Mutating an antibody Fv against a staphylococcal toxin 50 domain protein

The target was a bacterial toxin 50 domain-containing protein from the Staphylococcus intermedius group, possibly represented here by a single domain.

Target sequence: MPIPSYTELDNNELNSFIQQKTGSGRLIASDTGEWRNKEVIDFGKDIGKVNINGKFITTKWGIVHYSKTGTHVIPKKED

The binder was an antibody Fv, with the following starting sequences: VH: EVQLVESGGGLVQPGGSLRLSCAASGYTENFDLIHWVRQAPGKGLEWVARVIMIVGIASYNQKFKGRFTLSVDNSKNTAYLQMNSLRAEDTAVYYCARGILHWWGQGTLVTVSS VL: DIQMTQSPSSLSASVGDRVTITCRSSQSLYERDIGNLLHWYQQKPGKAPKLLIYTASTLASGVPSRFSGSGSGTDFTLTISSLQPEDFATYFCSQLFQPPDTFGQGTKVEIK

Structure prediction before any mutation:
Amino acid sequence: MPIPSYTELDNNELNSFIQQKTGSGRLIASDTGEWRNKEVIDFGKDIGKVNINGKFITTKWGIVHYSKTGTHVIPKKED
Amino acid sequence: EVQLVESGGGLVQPGGSLRLSCAASGYTENFDLIHWVRQAPGKGLEWVARVIMIVGIASYNQKFKGRFTLSVDNSKNTAYLQMNSLRAEDTAVYYCARGILHWWGQGTLVTVSS
Amino acid sequence: DIQMTQSPSSLSASVGDRVTITCRSSQSLYERDIGNLLHWYQQKPGKAPKLLIYTASTLASGVPSRFSGSGSGTDFTLTISSLQPEDFATYFCSQLFQPPDTFGQGTKVEIK
């Protein structure tokens, strides 16, 4: 039963960081050159943990996914 | 095929204001990233700002902070660039472009002159 | 801000020549698992830029195969293998790795 990466921010704090950092990220293209509706963002502070082989590592980086149902942040291992 | 059409350019005096429009047609999805990029006569390209249309959140080149504001009207698939306190050095063709700057409109000329 | 430097600023060439344009960034543009967030554009007088190459080496839809891109990290190259009359234009690189988005100063390719 894998445990995915997760954020450690409450919803109000997360929404605040998204609004501050949206548009500041790296833009990821699809195989056709379209934008994939996501940004890779350096939030500049710990936002959550990434599960690497069952070990949780703290990170300041996240992938922000934009969709009709809402905006989500998935913690990401720093490059 | 998505088409982008800029409008709203023209002649304005220093200190004046203009609102540029970037209307998108042919969209098959409700999300995209719209940029504004400008090019002064005989000069290179300069990024102004971008907005994620579905959420209406913009990011700006700090050079223009406080003078330029991006907004959206998703019912018209249109992004707006409000330009205030215009200066002679703001004279340029203003392009809108989408995504990873892979599709551009034809541009609208803004001339700031006494 | 990431500075982008193109070389040369201009060049003269004949139809059929092989043309090479370089672009250097002030820091690496490599994104792990994605590639280099470096793009090449063509601009003709009075027209908007047109995308040629994205992610350093991927040819955009509808762009002739005589155009190619290579390089990684901070050093990138656009090559036109056999220059055609419609290729006389100004070429720009850009980075979308870190805002503000920045562009090279351009390389004007002129007929000899």
């Amino acid at each position: 039963m894998p445990i995915p990466s997760y954020t450690e921010l409450d919803n109000n704090e997360l929404n605040s960081f998204i609004q501050q950092k949206t548009g500041s990220g790296r833009l990821i293209a699809s195989d056709t050159g379209e934008w994939r509706n996501k940004e890779v963002i350096d939030f500049g502070k710990d936002i959550g943990k990434v599960n690497i082989n069952g070990k949780f590592i703290t990170t300041k980086w996240g992938i922000v996914h934009y969709s009709k149902t809402g905006t989500h942040v998935i913690p990401k291992k720093e490059d | 095929e998505v088409q982008l059409v800029e409008s709203g350019g023209g002649l304005v005096q220093p200190g004046g204001s203009l609102r540029l429009s970037c209307a998108a047609s042919g969209y098959t999805e409700n999300f995209d990233l719209i940029h504004w990029v400008r090019q002064a006569p005989g000069k290179g390209l300069e990024w102004v700002a971008r907005v994620i249309m579905i959420v209406g959140i913009a990011s700006y080149n700090q050079k223009f902070k406080g003078r330029f504001t991006l907004s959206v009207d998703n019912s018209k698939n249109t992004a707006y660039l409000q330009m205030n306190s215009l200066r002679a050095e703001d004279t340029a063709v203003y392009y809108c472009a989408r995504g990873i700057l892979h599709w551009w409109g034809q541009g609208t000329l803004v001339t700031v002159s006494s | 801000d990431i500075q982008m430097t193109q070389s040369p600023s201009s060049l003269s060439a004949s139809v059929g020549d092989r043309v090479t344009i370089t672009c250097r960034s002030s820091q690496s543009l490599y994104e792990r698992d994605i590639g280099n967030l470096l793009h090449w554009y063509q601009q003709k007088p009075g027209k908007a830029p047109k995308l040629l190459i994205y992610t350093a080496s991927t040819l955009a839809s509808g762009v002739p195969s005589r155009f190619s891109g290579s390089g990684s990290g901070t050093d990138f190259t656009l090559t036109i293998s056999s220059l055609q009359p419609e290729d006389f234009a100004t070429y720009f690189c850009s980075q979308l790795f870190q805002p503000p988005d920045t562009f090279g100063q351009g390389t004007k390719v002129e007929i000899k």

The site centred on a long target loop running from T22 to W35. Around it lay helical Q19, strand residues including E39, V40 and Y66, and K76 and D79 near the end of the chain. Target residues are written without a prefix, while H: and L: mark the binder's heavy and light chains, each numbered sequentially rather than by an antibody scheme. Every structure and binding outcome described here was computed, not measured. Each variant was made from, and compared with, the best design so far, called the template.

The affinity conferred by H:I100Y was predicted to trail that of the template. In CDR-H3, the isoleucine had rested against A29 and G33 of the long loop. The tyrosine variant could not be placed on the target with confidence, so its contacts were unknown. A plausible inference was that an aromatic ring needed more room than this spot offered.

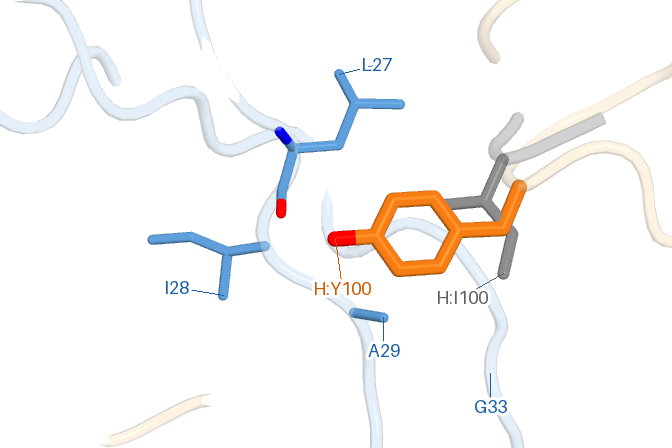
The H:I100Y mutation near L27, I28, A29 and G33, with the old side chain in gray, the new one in orange and target residues in blue. These views use one predicted model apiece and draw its polar contacts as dashes; the text follows the consensus of the predictions, so the two can differ.

Edited by L:R32S, the binder was expected to hold the target far more strongly. The CDR-L1 arginine had touched D79 but carried its positive charge close to that of K77. Serine removed this pairing and hydrogen bonded to D79 through both side chain and backbone. Elsewhere, L:D33 came against K76, L:E31 against R26 and H:I100 against L27. Relief of repulsion and a closer polar fit probably both contributed, and this variant became the template.

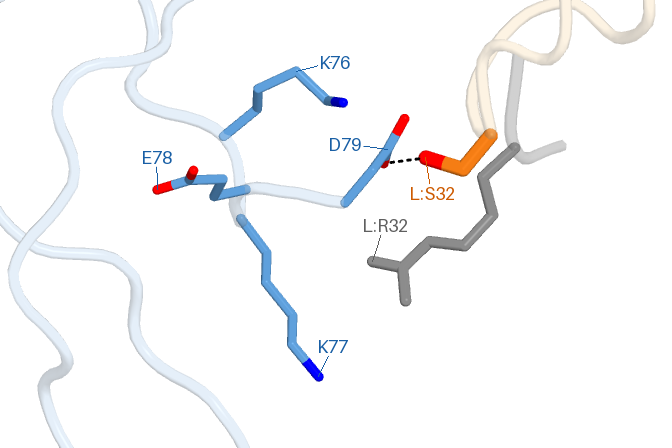
The L:R32S mutation beside K76, K77, E78 and D79.

Engineered into the new template, H:I52L roughly preserved predicted binding. This CDR-H2 position lay against T22, W35 and Y66, and leucine reached the same residues as isoleucine. The partly aromatic patch appeared to accept either aliphatic shape. A salt bridge between H:R50 and E39 disappeared while L:S32 gained a hydrogen bond to K76, with no evident net effect. The template kept its isoleucine.

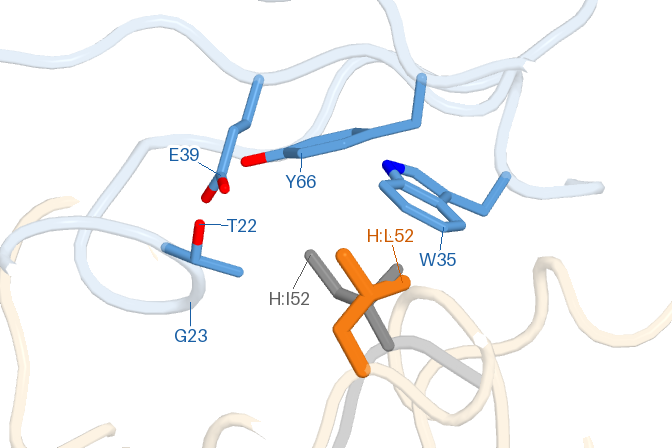
The H:I52L mutation with T22, G23, W35, E39 and Y66.

Under the H:I100V variant, the modelled interaction with the target was essentially unaffected. Valine, shorter by a carbon but also β-branched, retained the contacts with L27, A29 and G33. Nearby, H:H102 lost its hydrogen bond to E34 and gained contact with G33. Taken with the tyrosine result, this suggested that a compact hydrophobic side chain sufficed at H:100. The mutation was not carried forward.

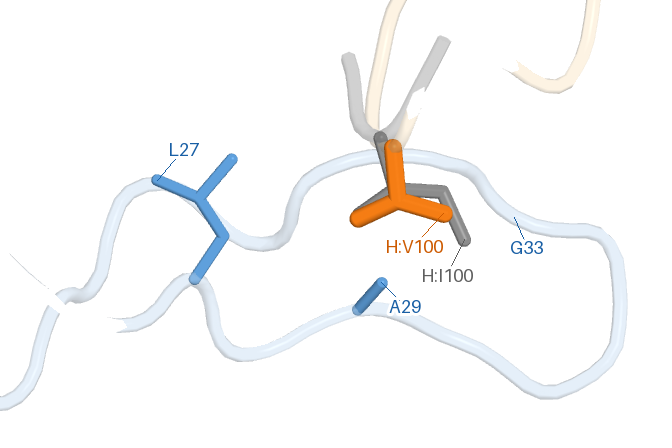
The H:I100V mutation next to L27, A29 and G33.

With H:E29F, computed binding held about steady against the template. The CDR-H1 glutamate had only grazed K68, and phenylalanine found no lasting partner on the target. Even a drastic change in chemistry can matter little when a side chain lies at the margin of an interface, as this one seemed to. The template was unchanged.

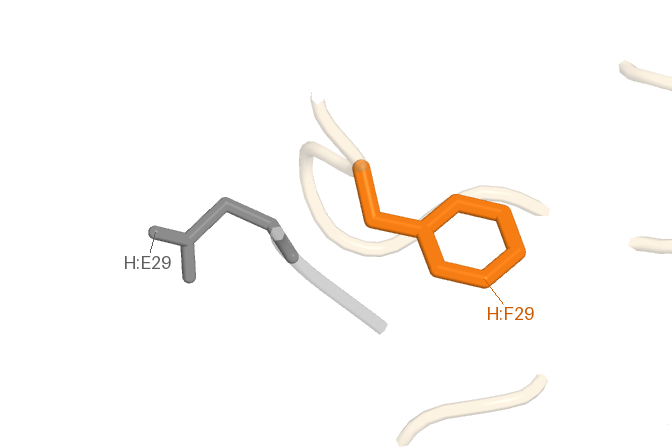
The H:E29F mutation, with the old binder laid onto the new pose and no target residue close enough to be drawn.

For the L:E31L variant, the predicted strength of binding shrank. The CDR-L1 glutamate had formed salt bridges with R26 and K76 and touched V40, although it also lay near the like charge of D79. Leucine made contact with R26, V40, W61 and K76 but could not pair with a charge, and L:D33 drew away from K76. The salt bridges were apparently worth more than added hydrophobic contact and relief from D79, so glutamate stayed.

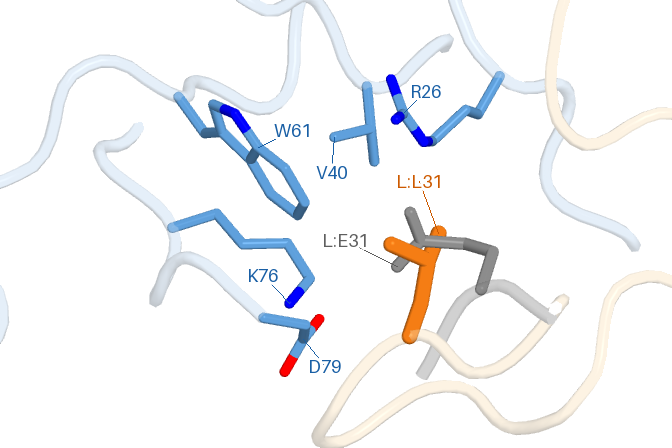
The L:E31L mutation among R26, V40, W61, K76 and D79.

The computed affinity conferred by H:H102G fell below that of the template. The CDR-H3 histidine had lain against E34 and hydrogen bonded to it, whereas glycine made no persistent contact. H:I100 also lost L27, though it gained W35. Since the hydrogen bond had vanished in H:I100V without evident cost, the likelier cause was removal of the whole side chain, perhaps with greater loop flexibility. Histidine was retained.

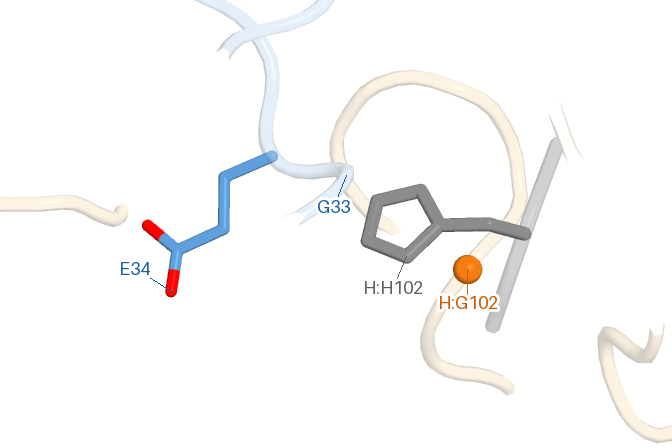
The H:H102G mutation beside G33 and E34.

Once edited by L:I34V, the binder was predicted to bind less strongly. The CDR-L1 isoleucine had spanned R26 and I28, but valine reached only I28, and H:I100 again lost L27. The shortening tolerated at H:100 was therefore costly here, possibly because the fit against this stretch of loop depended on the exact shape of the side chain. The variant was set aside.

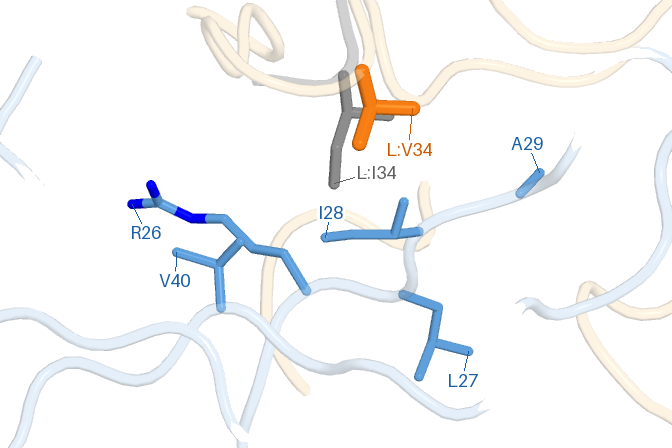
The L:I34V mutation with R26, L27, I28, A29 and V40.

Introduced into the template, L:E31W loosened modelled binding. Tryptophan spread across R26, I28, V40, K76 and D79, but gave up the glutamate's salt bridges. Its neighbours also lost contacts, L:D33 with K76 and L:I34 with R26. As with leucine, a broader nonpolar surface seemed a poor substitute for a negative charge between basic residues, and glutamate remained in place.

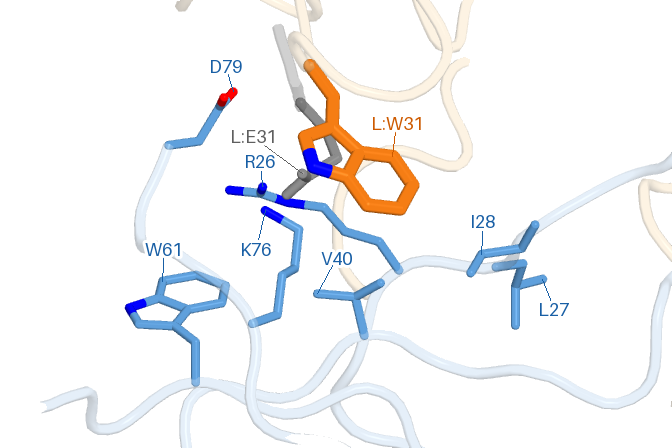
The L:E31W mutation among R26, I28, V40, W61, K76 and D79.

Under the H:G99P variant, the predicted interaction was neither clearly favoured nor disfavoured. The CDR-H3 glycine had only brushed L27 and W35, while proline settled against W35. H:H102 gained a hydrogen bond to the G33 backbone, but H:I100 lost L27 and A29, and H:I52 lost T22. The gains and losses may have cancelled, and proline was not adopted.

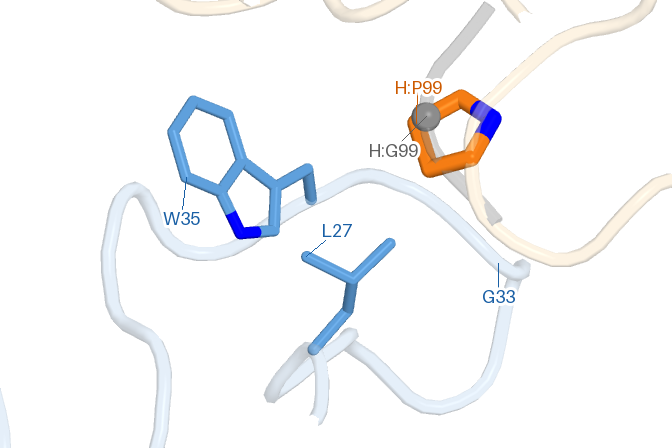
The H:G99P mutation near L27, G33 and W35.

With H:I52P, computed binding deteriorated relative to the template. Proline touched G23 and Y66 but no longer reached T22 or W35, and in the light chain L:D33 lost its salt bridge with K76. Because leucine had been tolerated, the position probably needed a side chain long enough to reach W35, although proline's constraint on the backbone could also have been responsible. Isoleucine was kept.

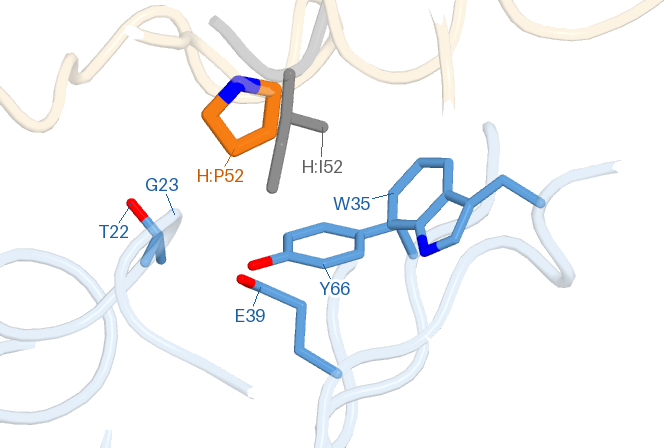
The H:I52P mutation with T22, G23, W35, E39 and Y66.

For the H:S59T variant, the expected strength of binding persisted at about the template's level. The CDR-H2 serine had touched G23 and hydrogen bonded to its backbone, and threonine did the same. The hydroxyl group was conserved and the extra methyl group found no new partner, which would account for the similar result. The template retained serine.

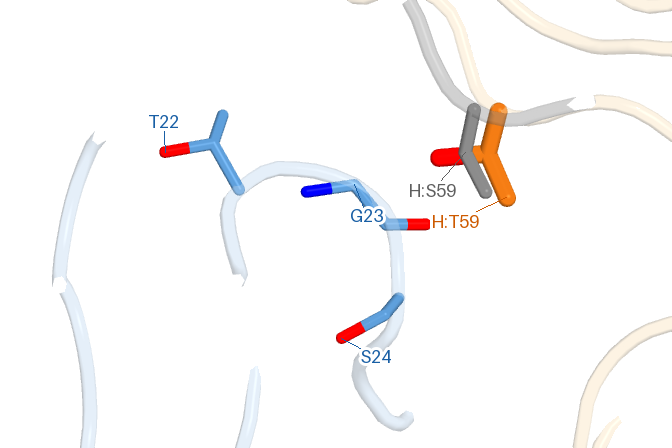
The H:S59T mutation next to T22, G23 and S24.

The affinity conferred by H:I100F was predicted to lag far behind that of the template. Isoleucine had fitted against L27, A29 and G33, but no reliable arrangement of the complex emerged with phenylalanine. Phenylalanine lacks tyrosine's hydroxyl, so the ring itself was the likely difficulty in both cases, though without a dependable structure crowding remained an inference. The variant was discarded.

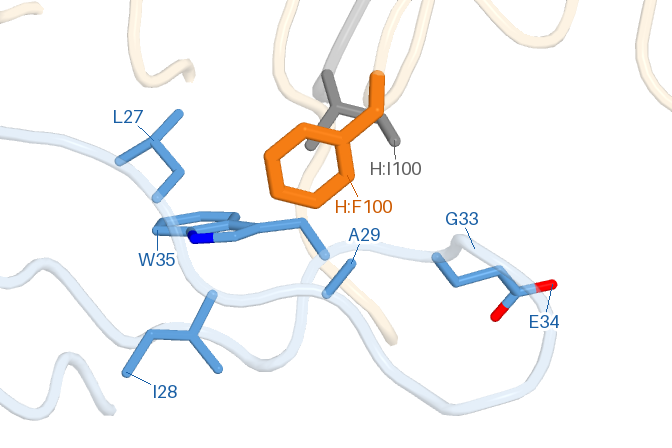
The H:I100F mutation near L27, I28, A29, G33, E34 and W35.

When edited by H:D32N, the binder was predicted to bind more strongly. The CDR-H1 aspartate had made only slight contact with W35. Asparagine lay against that residue and hydrogen bonded to its backbone and to N37. An amide is similar in size to a carboxylate but is neutral and can donate hydrogen bonds, which probably suited these partners. H:I100 and H:H102 also gained hydrogen bonds to the G33 backbone, while the H:R50 salt bridge with E39 and the H:I100 contact with A29 were lost. This variant became the template.

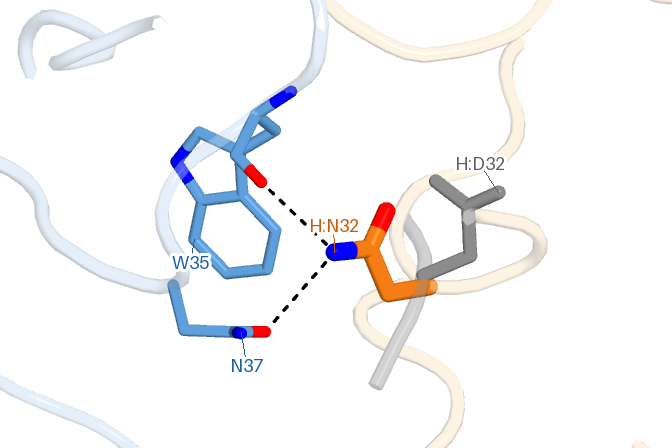
The H:D32N mutation beside W35 and N37.

Built into this template, H:I57V left modelled binding much as it was. The CDR-H2 isoleucine had touched Q19 and T22, whereas valine kept only T22, and nothing else shifted appreciably. The reach to the helix at Q19 thus seemed to contribute little. The mutation was not taken forward.

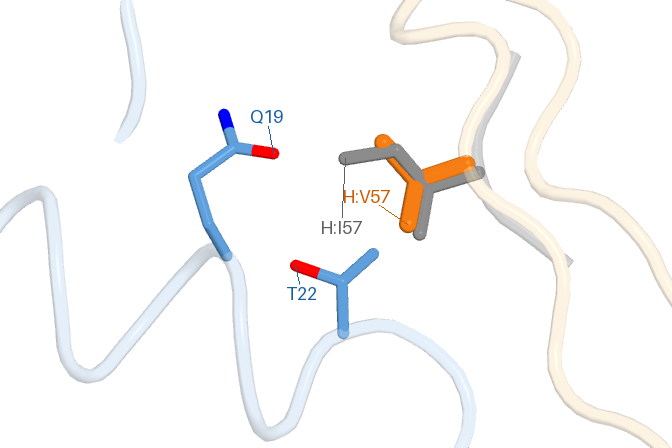
The H:I57V mutation with Q19 and T22.

Under the L:I34L variant, the computed interaction with the target was disfavoured. Leucine touched R26 and I28 just as isoleucine had, and the only loss was the contact of L:E31 with V40, so the contacts did not readily explain the result. With valine also poorer, the position may have required both the length and the branching pattern of isoleucine, which was retained.

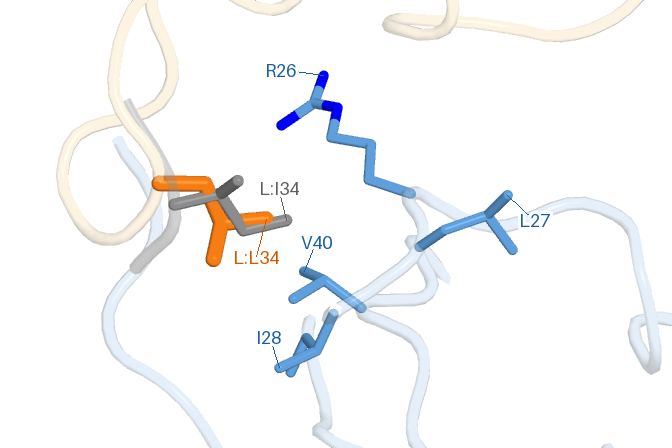
The L:I34L mutation with R26, L27, I28 and V40.

With H:I52L, now tested in the template containing H:N32, predicted binding again held about steady. Leucine kept W35 and Y66 but exchanged T22 for G23, and H:I100 lost L27. Proline had made the same exchange while also losing W35, which supported the inference that W35 mattered more than T22 at this position. The template was left unchanged.

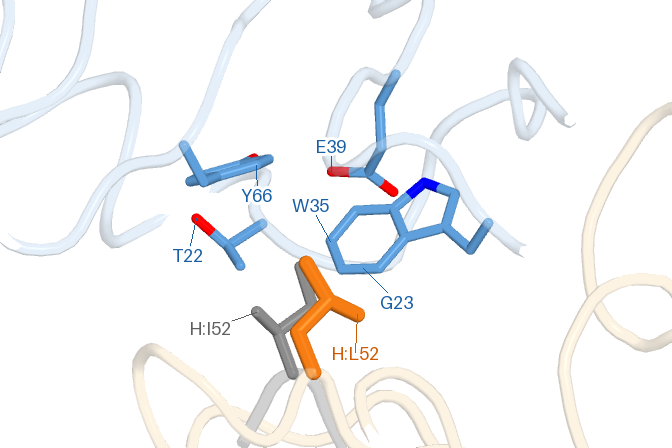
The H:I52L mutation among T22, G23, W35, E39 and Y66.

The best design overall carried L:R32S+H:D32N. It was predicted to bind far better than the starting Fv, although its modelled interface was only moderately certain.

Final sequences: VH: EVQLVESGGGLVQPGGSLRLSCAASGYTENFNLIHWVRQAPGKGLEWVARVIMIVGIASYNQKFKGRFTLSVDNSKNTAYLQMNSLRAEDTAVYYCARGILHWWGQGTLVTVSS VL: DIQMTQSPSSLSASVGDRVTITCRSSQSLYESDIGNLLHWYQQKPGKAPKLLIYTASTLASGVPSRFSGSGSGTDFTLTISSLQPEDFATYFCSQLFQPPDTFGQGTKVEIK

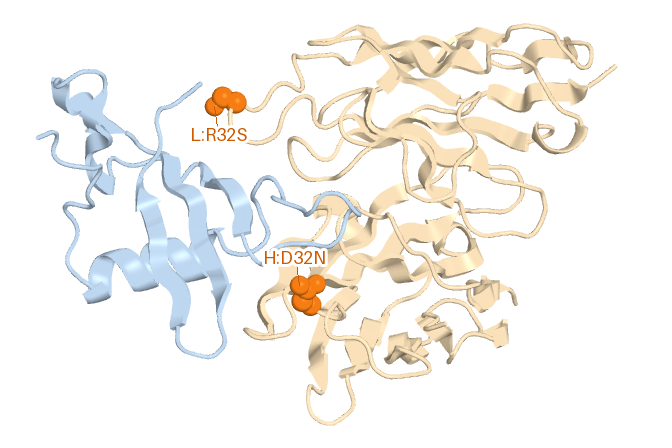
The whole final complex, with the target in pale blue, the binder in pale orange and the side chains that differ from the start as orange spheres.

For this target, the predictions favoured a binder with closely matched polar groups on either side of the long loop. Near the end of the target chain, they favoured an acid at L:31 to pair with R26 and K76, and a small, neutral hydrogen-bonding residue at L:32 to meet D79. Near W35 and N37, they favoured an amide at H:32, with histidine at H:102 against G33 and E34. The hydrophobic contacts called for a compact isoleucine or valine at H:100, isoleucine or leucine at H:52 against W35 and Y66, and isoleucine specifically at L:34 against R26 and I28.

H:R50, which hydrogen bonded to the G23 and G25 backbone, and H:R98, which paired with E34, also belonged to the modelled interface, but neither was mutated. The substitutions tried at H:29, H:57, H:59 and H:99 made little difference. The predictions argued against aromatic rings at H:100, arginine at L:32 beside K77, hydrophobic replacements for the acid at L:31, proline at H:52, glycine at H:102, and even conservative changes at L:34.